The target is the 3-hydroxy-fatty acyl-ACP dehydratase of Wohlfahrtiimonas.

Target sequence: MYQSIEHYLPHKAPMILLDQVVDCADDFTRCEVTVTDDGVLAPFLTVDGLPAWFFVEIMAQTVGVWNGLRLEKVARSPAIALLLGIRNFVTDVDYAARNDHLIVRSDMVLFDEVLSNFKCELSLNGAIVASANIVAYEASTQQLTQFSN

Starting minibinder sequence: NNDWEFEPETIDDPNPDAKDDEKETEEEKKSDVSTVVYFDEKTDRYVLIVTITDKKGNVTTHIARFKKKPQ

Structure prediction before any mutation:
């Protein structure tokens, strides 16, 4: 079925913010994570739970998982990184509380030769509370070296 | 188990030219965001930086730093 999240991303713990892939196709990816003190989000929790500005990175990682799944299908190295532009972020909540179950779905809206555009929605316990548009561009190794400086 | 110390910081950089308009549409509530994740070898920490820019040009930067707890 699906590998662990870190298989599809260049990130390592503690920067993996998703529990698992729920499902995917060529034009969407859906991931989940639960806000628990013994889970992947534990390092980031406050007394009120997970601050909502983390939702942006969770959405970005879901797009990253889409890319990792895509690269695996064509036997390419997952070391190629995406450059992400995140627009139109809005959230209805300041925190995800402990024991909240997050579902993140990224739907590809437009594919250009070099860019992919996604609509991302984040649900808490079945209710959509945040959204954003994410534009992804596949970076070359040379471009990554310049950005790492 | 939480093996990491979390050191959050928030920096607000309001746009001095932003007009304080009482009307705010749903479009004006939307923000543009950037995220950066890296390992800082000088401080031995993983760093997440989330920068949020609203439509008026106000910028909020959230910085989360993580250091592994001693074993």
């Amino acid at each position: 079925m699906y590998q662990s999240i870190e298989h599809y991303l260049p990130h390592k713990a503690p920067m993996i913010l998703l529990d698992q892939v729920v499902d995917c196709a060529d034009d969407f990816t859906r991931c989940e994570v639960t806000v628990t003190d013994d889970g992947v989000l534990a390092p980031f929790l406050t007394v009120d739970g997970l601050p909502a500005w983390f939702f942006v990175e969770i959405m970005a990682q879901t797009v990253g998982v889409w890319n990792g799944l895509r690269l695996e299908k064509v036997a390419r190295s997952p070391a190629i990184a995406l450059l992400l532009g995140i627009r139109n972020f809005v959230t209805d909540v300041d925190y995800a509380a402990r024991n909240d179950h997050l579902i993140v779905r990224s739907d590809m809206v437009l594919f250009d030769e070099v860019l992919s555009n996604f609509k991302c929605e984040l649900s808490l316990n079945g209710a959509i509370v945040a959204s954003a548009n994410i534009v992804a561009y596949e970076a070359s190794t040379q471009q990554l070296t310049q950005f790492s400086n | 188990n939480n093996d990491w110390e979390f050191e959050p910081e928030t920096i607000d950089d309001p746009n001095p030219d932003a007009k304080d308009d009482e009307k705010e549409t749903e479009e004006e509530k939307k923000s543009d965001v950037s995220t950066v994740v890296y390992f800082d070898e000088k401080t031995d920490r993983y760093v997440l930086i989330v920068t949020i820019t609203d439509k008026k040009g106000n910028v909020t930067t959230h910085i989360a730093r993580f250091k592994k707890k001693p074993q």

All structures and substitution effects described here are computed predictions, not measurements.

## Round 1: S31Q

S31Q, in the binder's second strand, is predicted to be neutral. Glutamine is longer than serine and still polar, but neither version has a reliable placement on the target, so there are no contacts to compare. The starting design remains the parent, on which the next substitution is made.

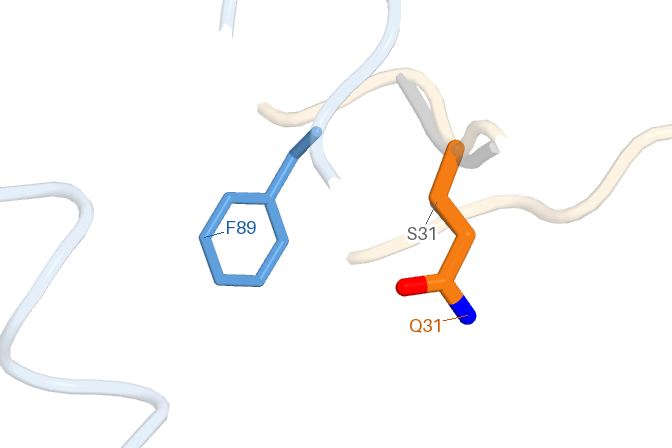
Binder S31Q with target F89, showing the old side chain in gray, the new one in orange and the target residue in blue. Only one of the repeated predictions is pictured each time, with dashes for its possible hydrogen bonds; the text follows the consensus of the predictions, so the two can differ.

## Round 2: K55G

The binder loop substitution K55G comes out level with the parent in the prediction. Removing a positive charge and loosening the backbone leaves the binding mode unresolved, and K55 stays.

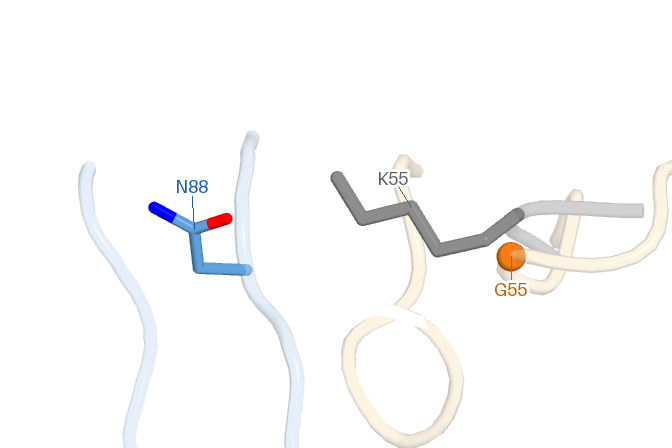
Binder K55G, shown with target N88.

## Round 3: A64E

A64E, in the binder's fourth strand, is computed to be unfavorable and is dropped. A longer, charged side chain may be hard to accommodate in place of a methyl group, though neither complex is modelled well enough to show this.

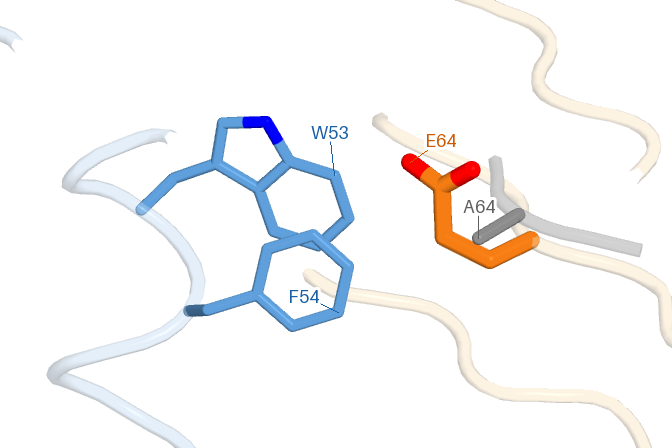
Binder A64E, shown with target W53 and F54.

## Round 4: V33R

With V33R in its second strand, the binder comes out behind in the prediction. Arginine brings both length and positive charge, and without a dependable docking arrangement their effects cannot be separated. The parent is unchanged.

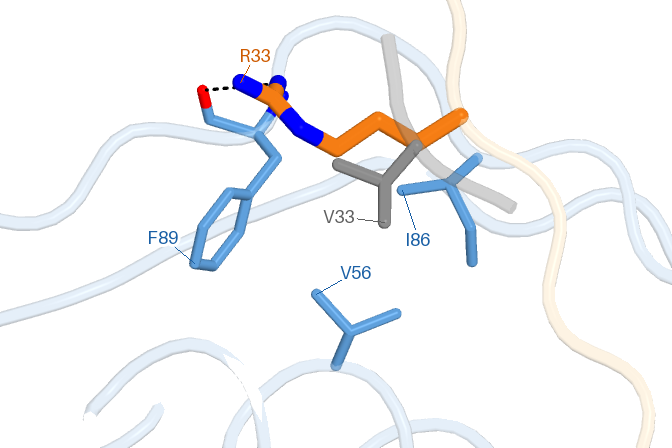
Binder V33R, shown with target V56, I86 and F89.

## Round 5: H62M

H62M, in the binder's fourth strand, is predicted to diminish binding and is set aside. It trades a ring that can form hydrogen bonds for a flexible, nonpolar chain. The binder's placement is uncertain before and after, so no particular contact accounts for the loss.

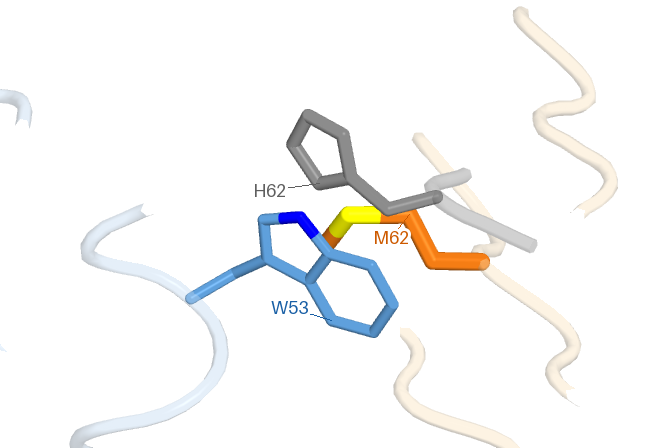
Binder H62M, shown with target W53.

## Round 6: H62I

H62I, at the same binder position, is also predicted to be deleterious, and the complex is still poorly defined. Since both a flexible and a branched hydrophobic residue fall behind, histidine's polarity or flat shape may matter here. H62 is retained.

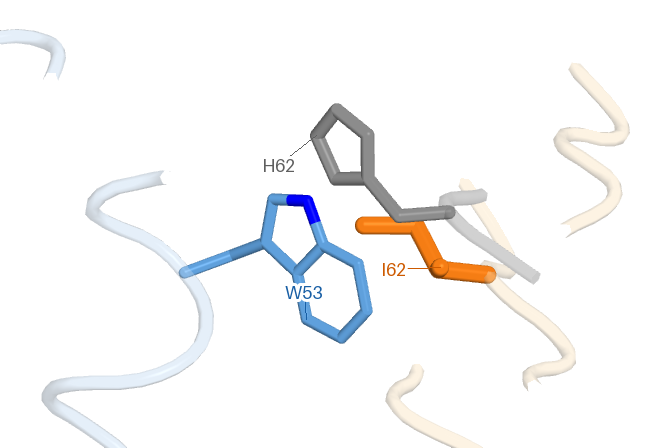
Binder H62I, shown with target W53.

## Round 7: V33A

V33A, in the binder's second strand, comes out far ahead in the prediction. The binder now takes up a well-defined position, with A33 resting against target V56 and I86 and its backbone hydrogen bonding to that of I86.

Target I86 lies in a strand, and pairing two strands requires their backbones to come close. Alanine's methyl group probably fits this hydrophobic spot while allowing an approach that valine obstructs. The V33A design becomes the parent.

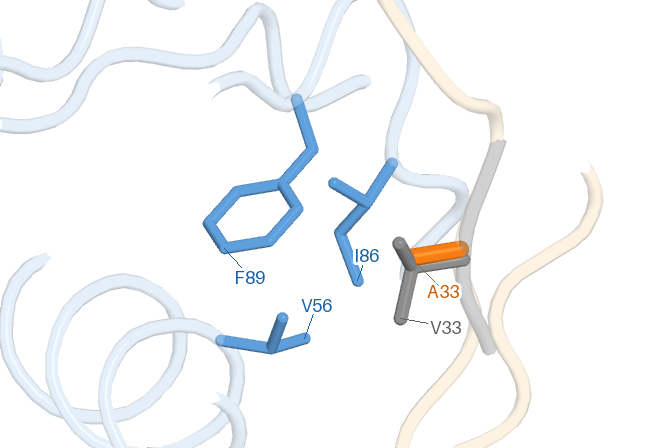
Binder V33A, shown with target V56, I86 and F89.

## Round 8: Y38F

Further along the binder's second strand, Y38F is predicted to be neutral. Neither ring makes a consistent contact with the target, which likely explains why removing the hydroxyl matters so little. The parent keeps Y38.

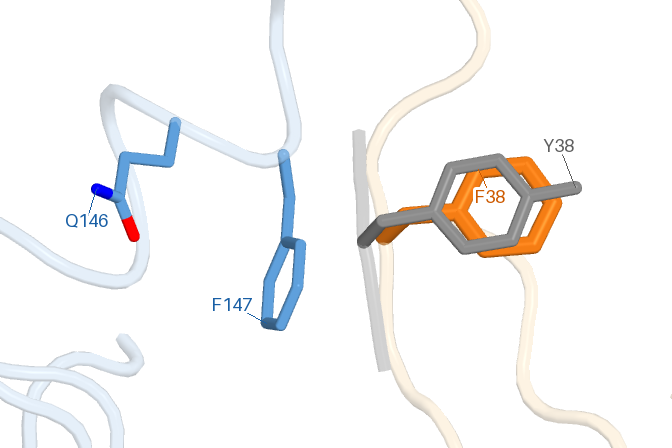
Binder Y38F, shown with target Q146 and F147.

## Round 9: S31T

S31T leaves predicted binding about the same. Binder S31 pairs with target N88 and F89 through backbone hydrogen bonds. Threonine preserves these and adds a side-chain hydrogen bond to the F89 backbone. Elsewhere, binder F6 gains contact with target P43, and binder F66 with target P14.

These additions bring no clear advantage, suggesting that position 31 contributes mainly through its backbone. The substitution is not carried forward.

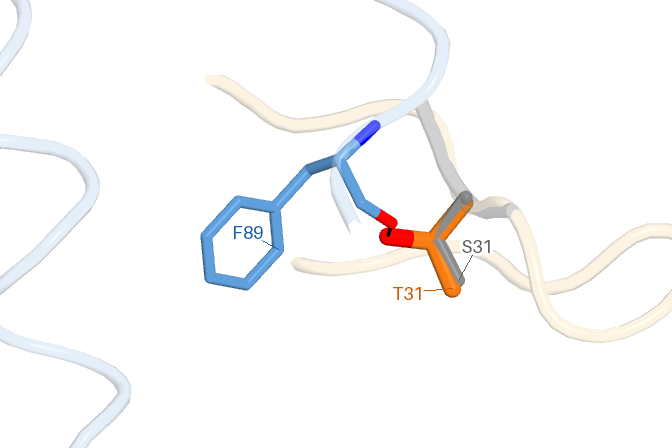
Binder S31T, shown with target F89.

## Round 10: F66A

F66A, in the binder's fourth strand, is predicted to boost binding. The phenylalanine lies against target M15, P43 and F44, whereas alanine only grazes P14 and F44. Other binder residues gain contacts, however: W4 with target A13, F6 with target P43, and L48 with target M15.

A plausible reading is that the large ring, despite its own contacts, holds the surrounding sheet away from the target. F66A joins V33A in the parent.

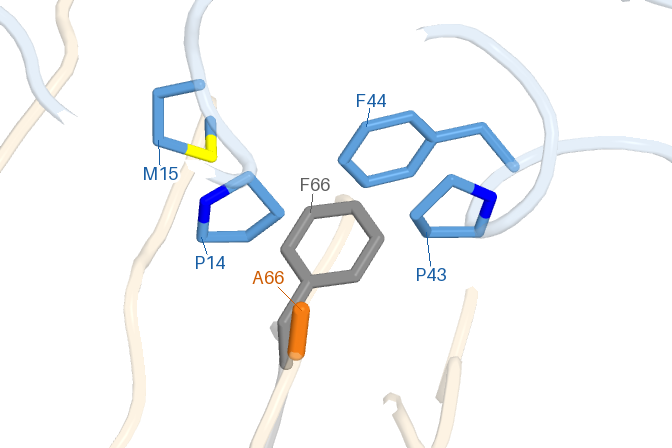
Binder F66A, shown with target P14, M15, P43 and F44.

## Round 11: A33L

A33L is computed to be strongly unfavorable. Binder A33 fits against target V56 and I86 beside a backbone hydrogen bond, but with leucine the binder no longer has a credible placement. Leucine's chemistry suits those hydrophobic neighbors, so its bulk is the likely problem. A33 stays.

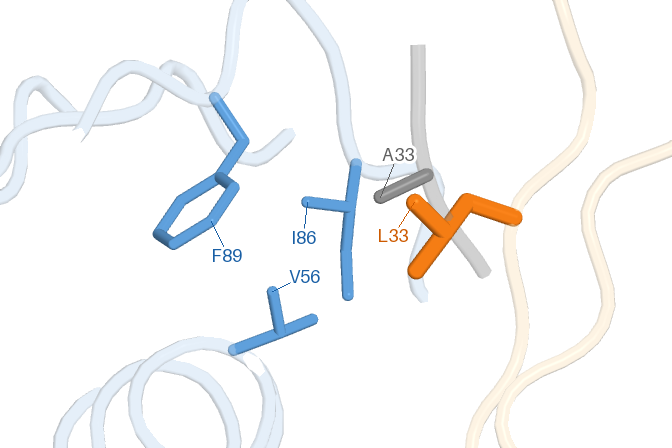
Binder A33L, shown with target V56, I86 and F89.

## Round 12: F6V

In the binder's first strand, F6V is predicted to be beneficial. Phenylalanine touches target P43, F44 and F54, while valine keeps P43 and F44 and no longer reaches F54.

The contacts alone do not explain the gain. Valine's preference for strands may help, or its smaller side chain may sit more easily on this hydrophobic patch. F6V is carried into the new parent.

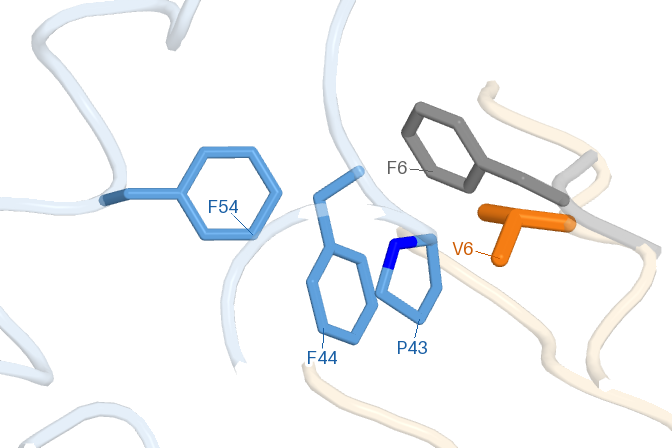
Binder F6V, shown with target P43, F44 and F54.

## Round 13: K30E

K30E reverses a charge in a binder loop and comes out about even in the prediction. Both side chains lean on target N88, although the variant loses the contact between binder N1 and target D38. Asparagine is uncharged, which may be why either sign is tolerated beside it. The parent retains K30.

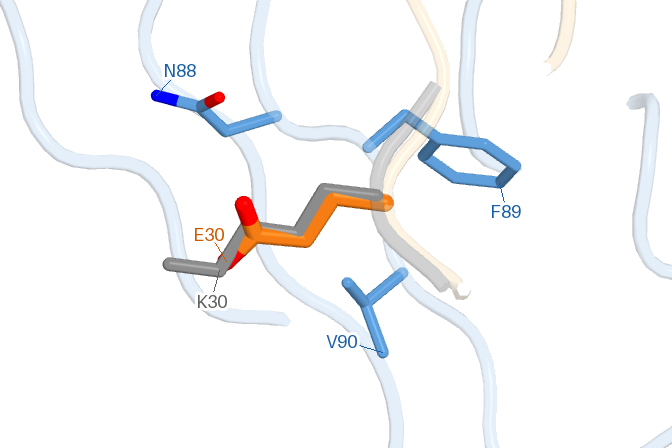
Binder K30E, shown with target N88, F89 and V90.

## Round 14: A33I

The A33I variant comes out far behind in the prediction. Isoleucine keeps alanine's contacts with target V56 and I86, including the backbone hydrogen bond, and also reaches target R87 and F89. Meanwhile, binder S31 loses its backbone bond to target F89, binder I52 parts from that same residue, and binder N1 leaves target D38.

The larger side chain appears to pry open the neighboring strand pairing, at a cost that its own added contacts do not repay. The substitution is dropped.

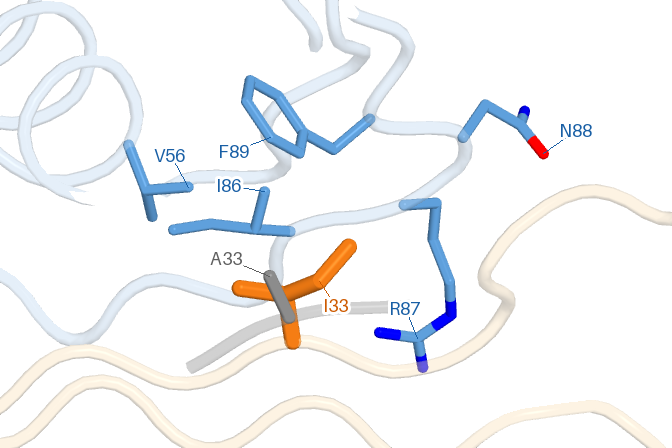
Binder A33I, shown with target V56, I86, R87, N88 and F89.

## Round 15: L48Y

L48Y, in the binder's third strand, is predicted to diminish binding sharply. Leucine nestles among target M15, W53, F54 and E57, whereas the tyrosine variant cannot be placed reliably on the target. This largely hydrophobic site probably lacks room for a rigid ring, or is a poor place to bury a hydroxyl. L48 is kept.

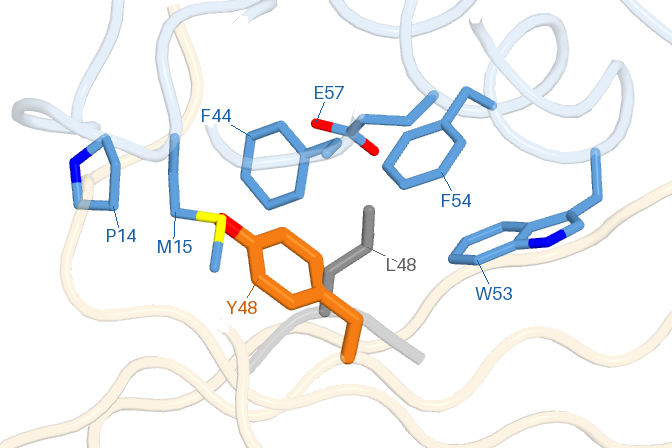
Binder L48Y overlaid on the parent's pose, with target M15, W53, F54 and E57 among the residues drawn.

## Round 16: V50I

V50I, also in the binder's third strand, is computed to be neutral. Valine and isoleucine both sit against target W53 and V56, but in the variant binder L48 loses touch with W53. The extra carbon may simply redistribute the packing around that tryptophan. The parent stands.

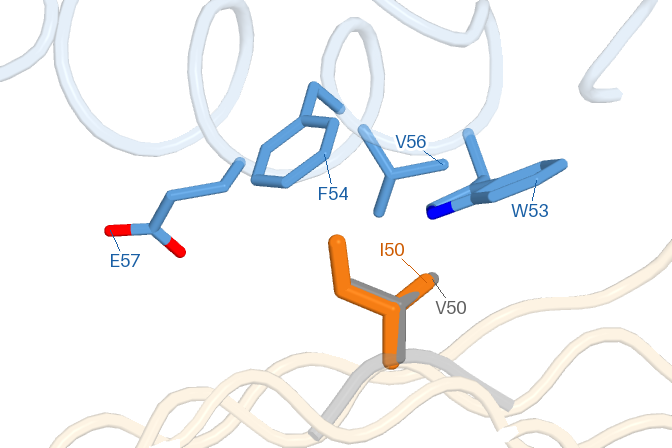
Binder V50I, shown with target W53, F54, V56 and E57.

## The design and its interface

The best design overall is the parent from round 12, which carries F6V, V33A and F66A. It comes out far ahead of the starting design in the prediction, and its interface is modelled with confidence.

Final sequence: NNDWEVEPETIDDPNPDAKDDEKETEEEKKSDASTVVYFDEKTDRYVLIVTITDKKGNVTTHIARAKKKPQ

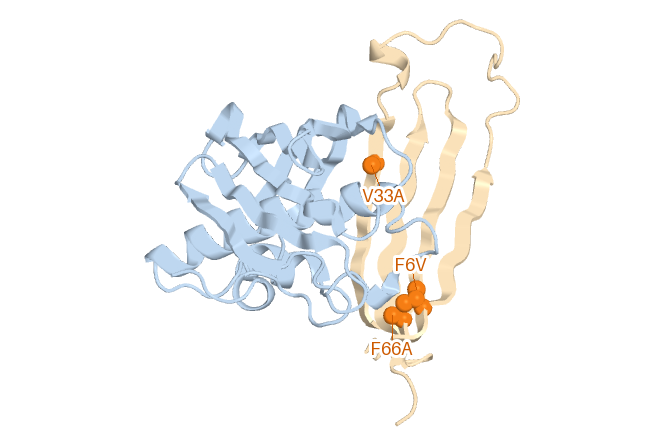
The whole final complex, with the target in pale blue, the binder in pale orange and the side chains that differ from the start as orange spheres.

The predictions favor a binder whose second strand pairs closely with the target strand around I86 to F89, using the backbones of binder positions 31 and 33. Position 33 needs a small side chain: alanine is far ahead of valine, leucine and isoleucine, and arginine trails even valine. Position 31 accepts serine or threonine.

They also favor moderately sized hydrophobic side chains across the binder's sheet. Leucine at 48 suits the site around target M15, W53 and F54, and valine or isoleucine at 50 covers target W53 and V56. Near target P43 and F44, valine at binder position 6 and alanine at 66 are each preferred to phenylalanine.

In the final model, binder H62 hydrogen bonds to target W53 and binder A64 rests on target F44. This may explain why nonpolar residues at 62 and glutamate at 64 fall behind, although those substitutions were assessed only in a poorly defined complex. Binder D32 forms a salt bridge with target R87, binder T35 hydrogen bonds to target E57, and binder W4, V37 and Y46 cover the target loop from H11 to M15, but no round tests their importance.

Binder positions 30 and 38 tolerate the substitutions tried. What the predictions most disfavor is extra bulk at binder position 33, even when it adds local contacts, and tyrosine in place of leucine at 48.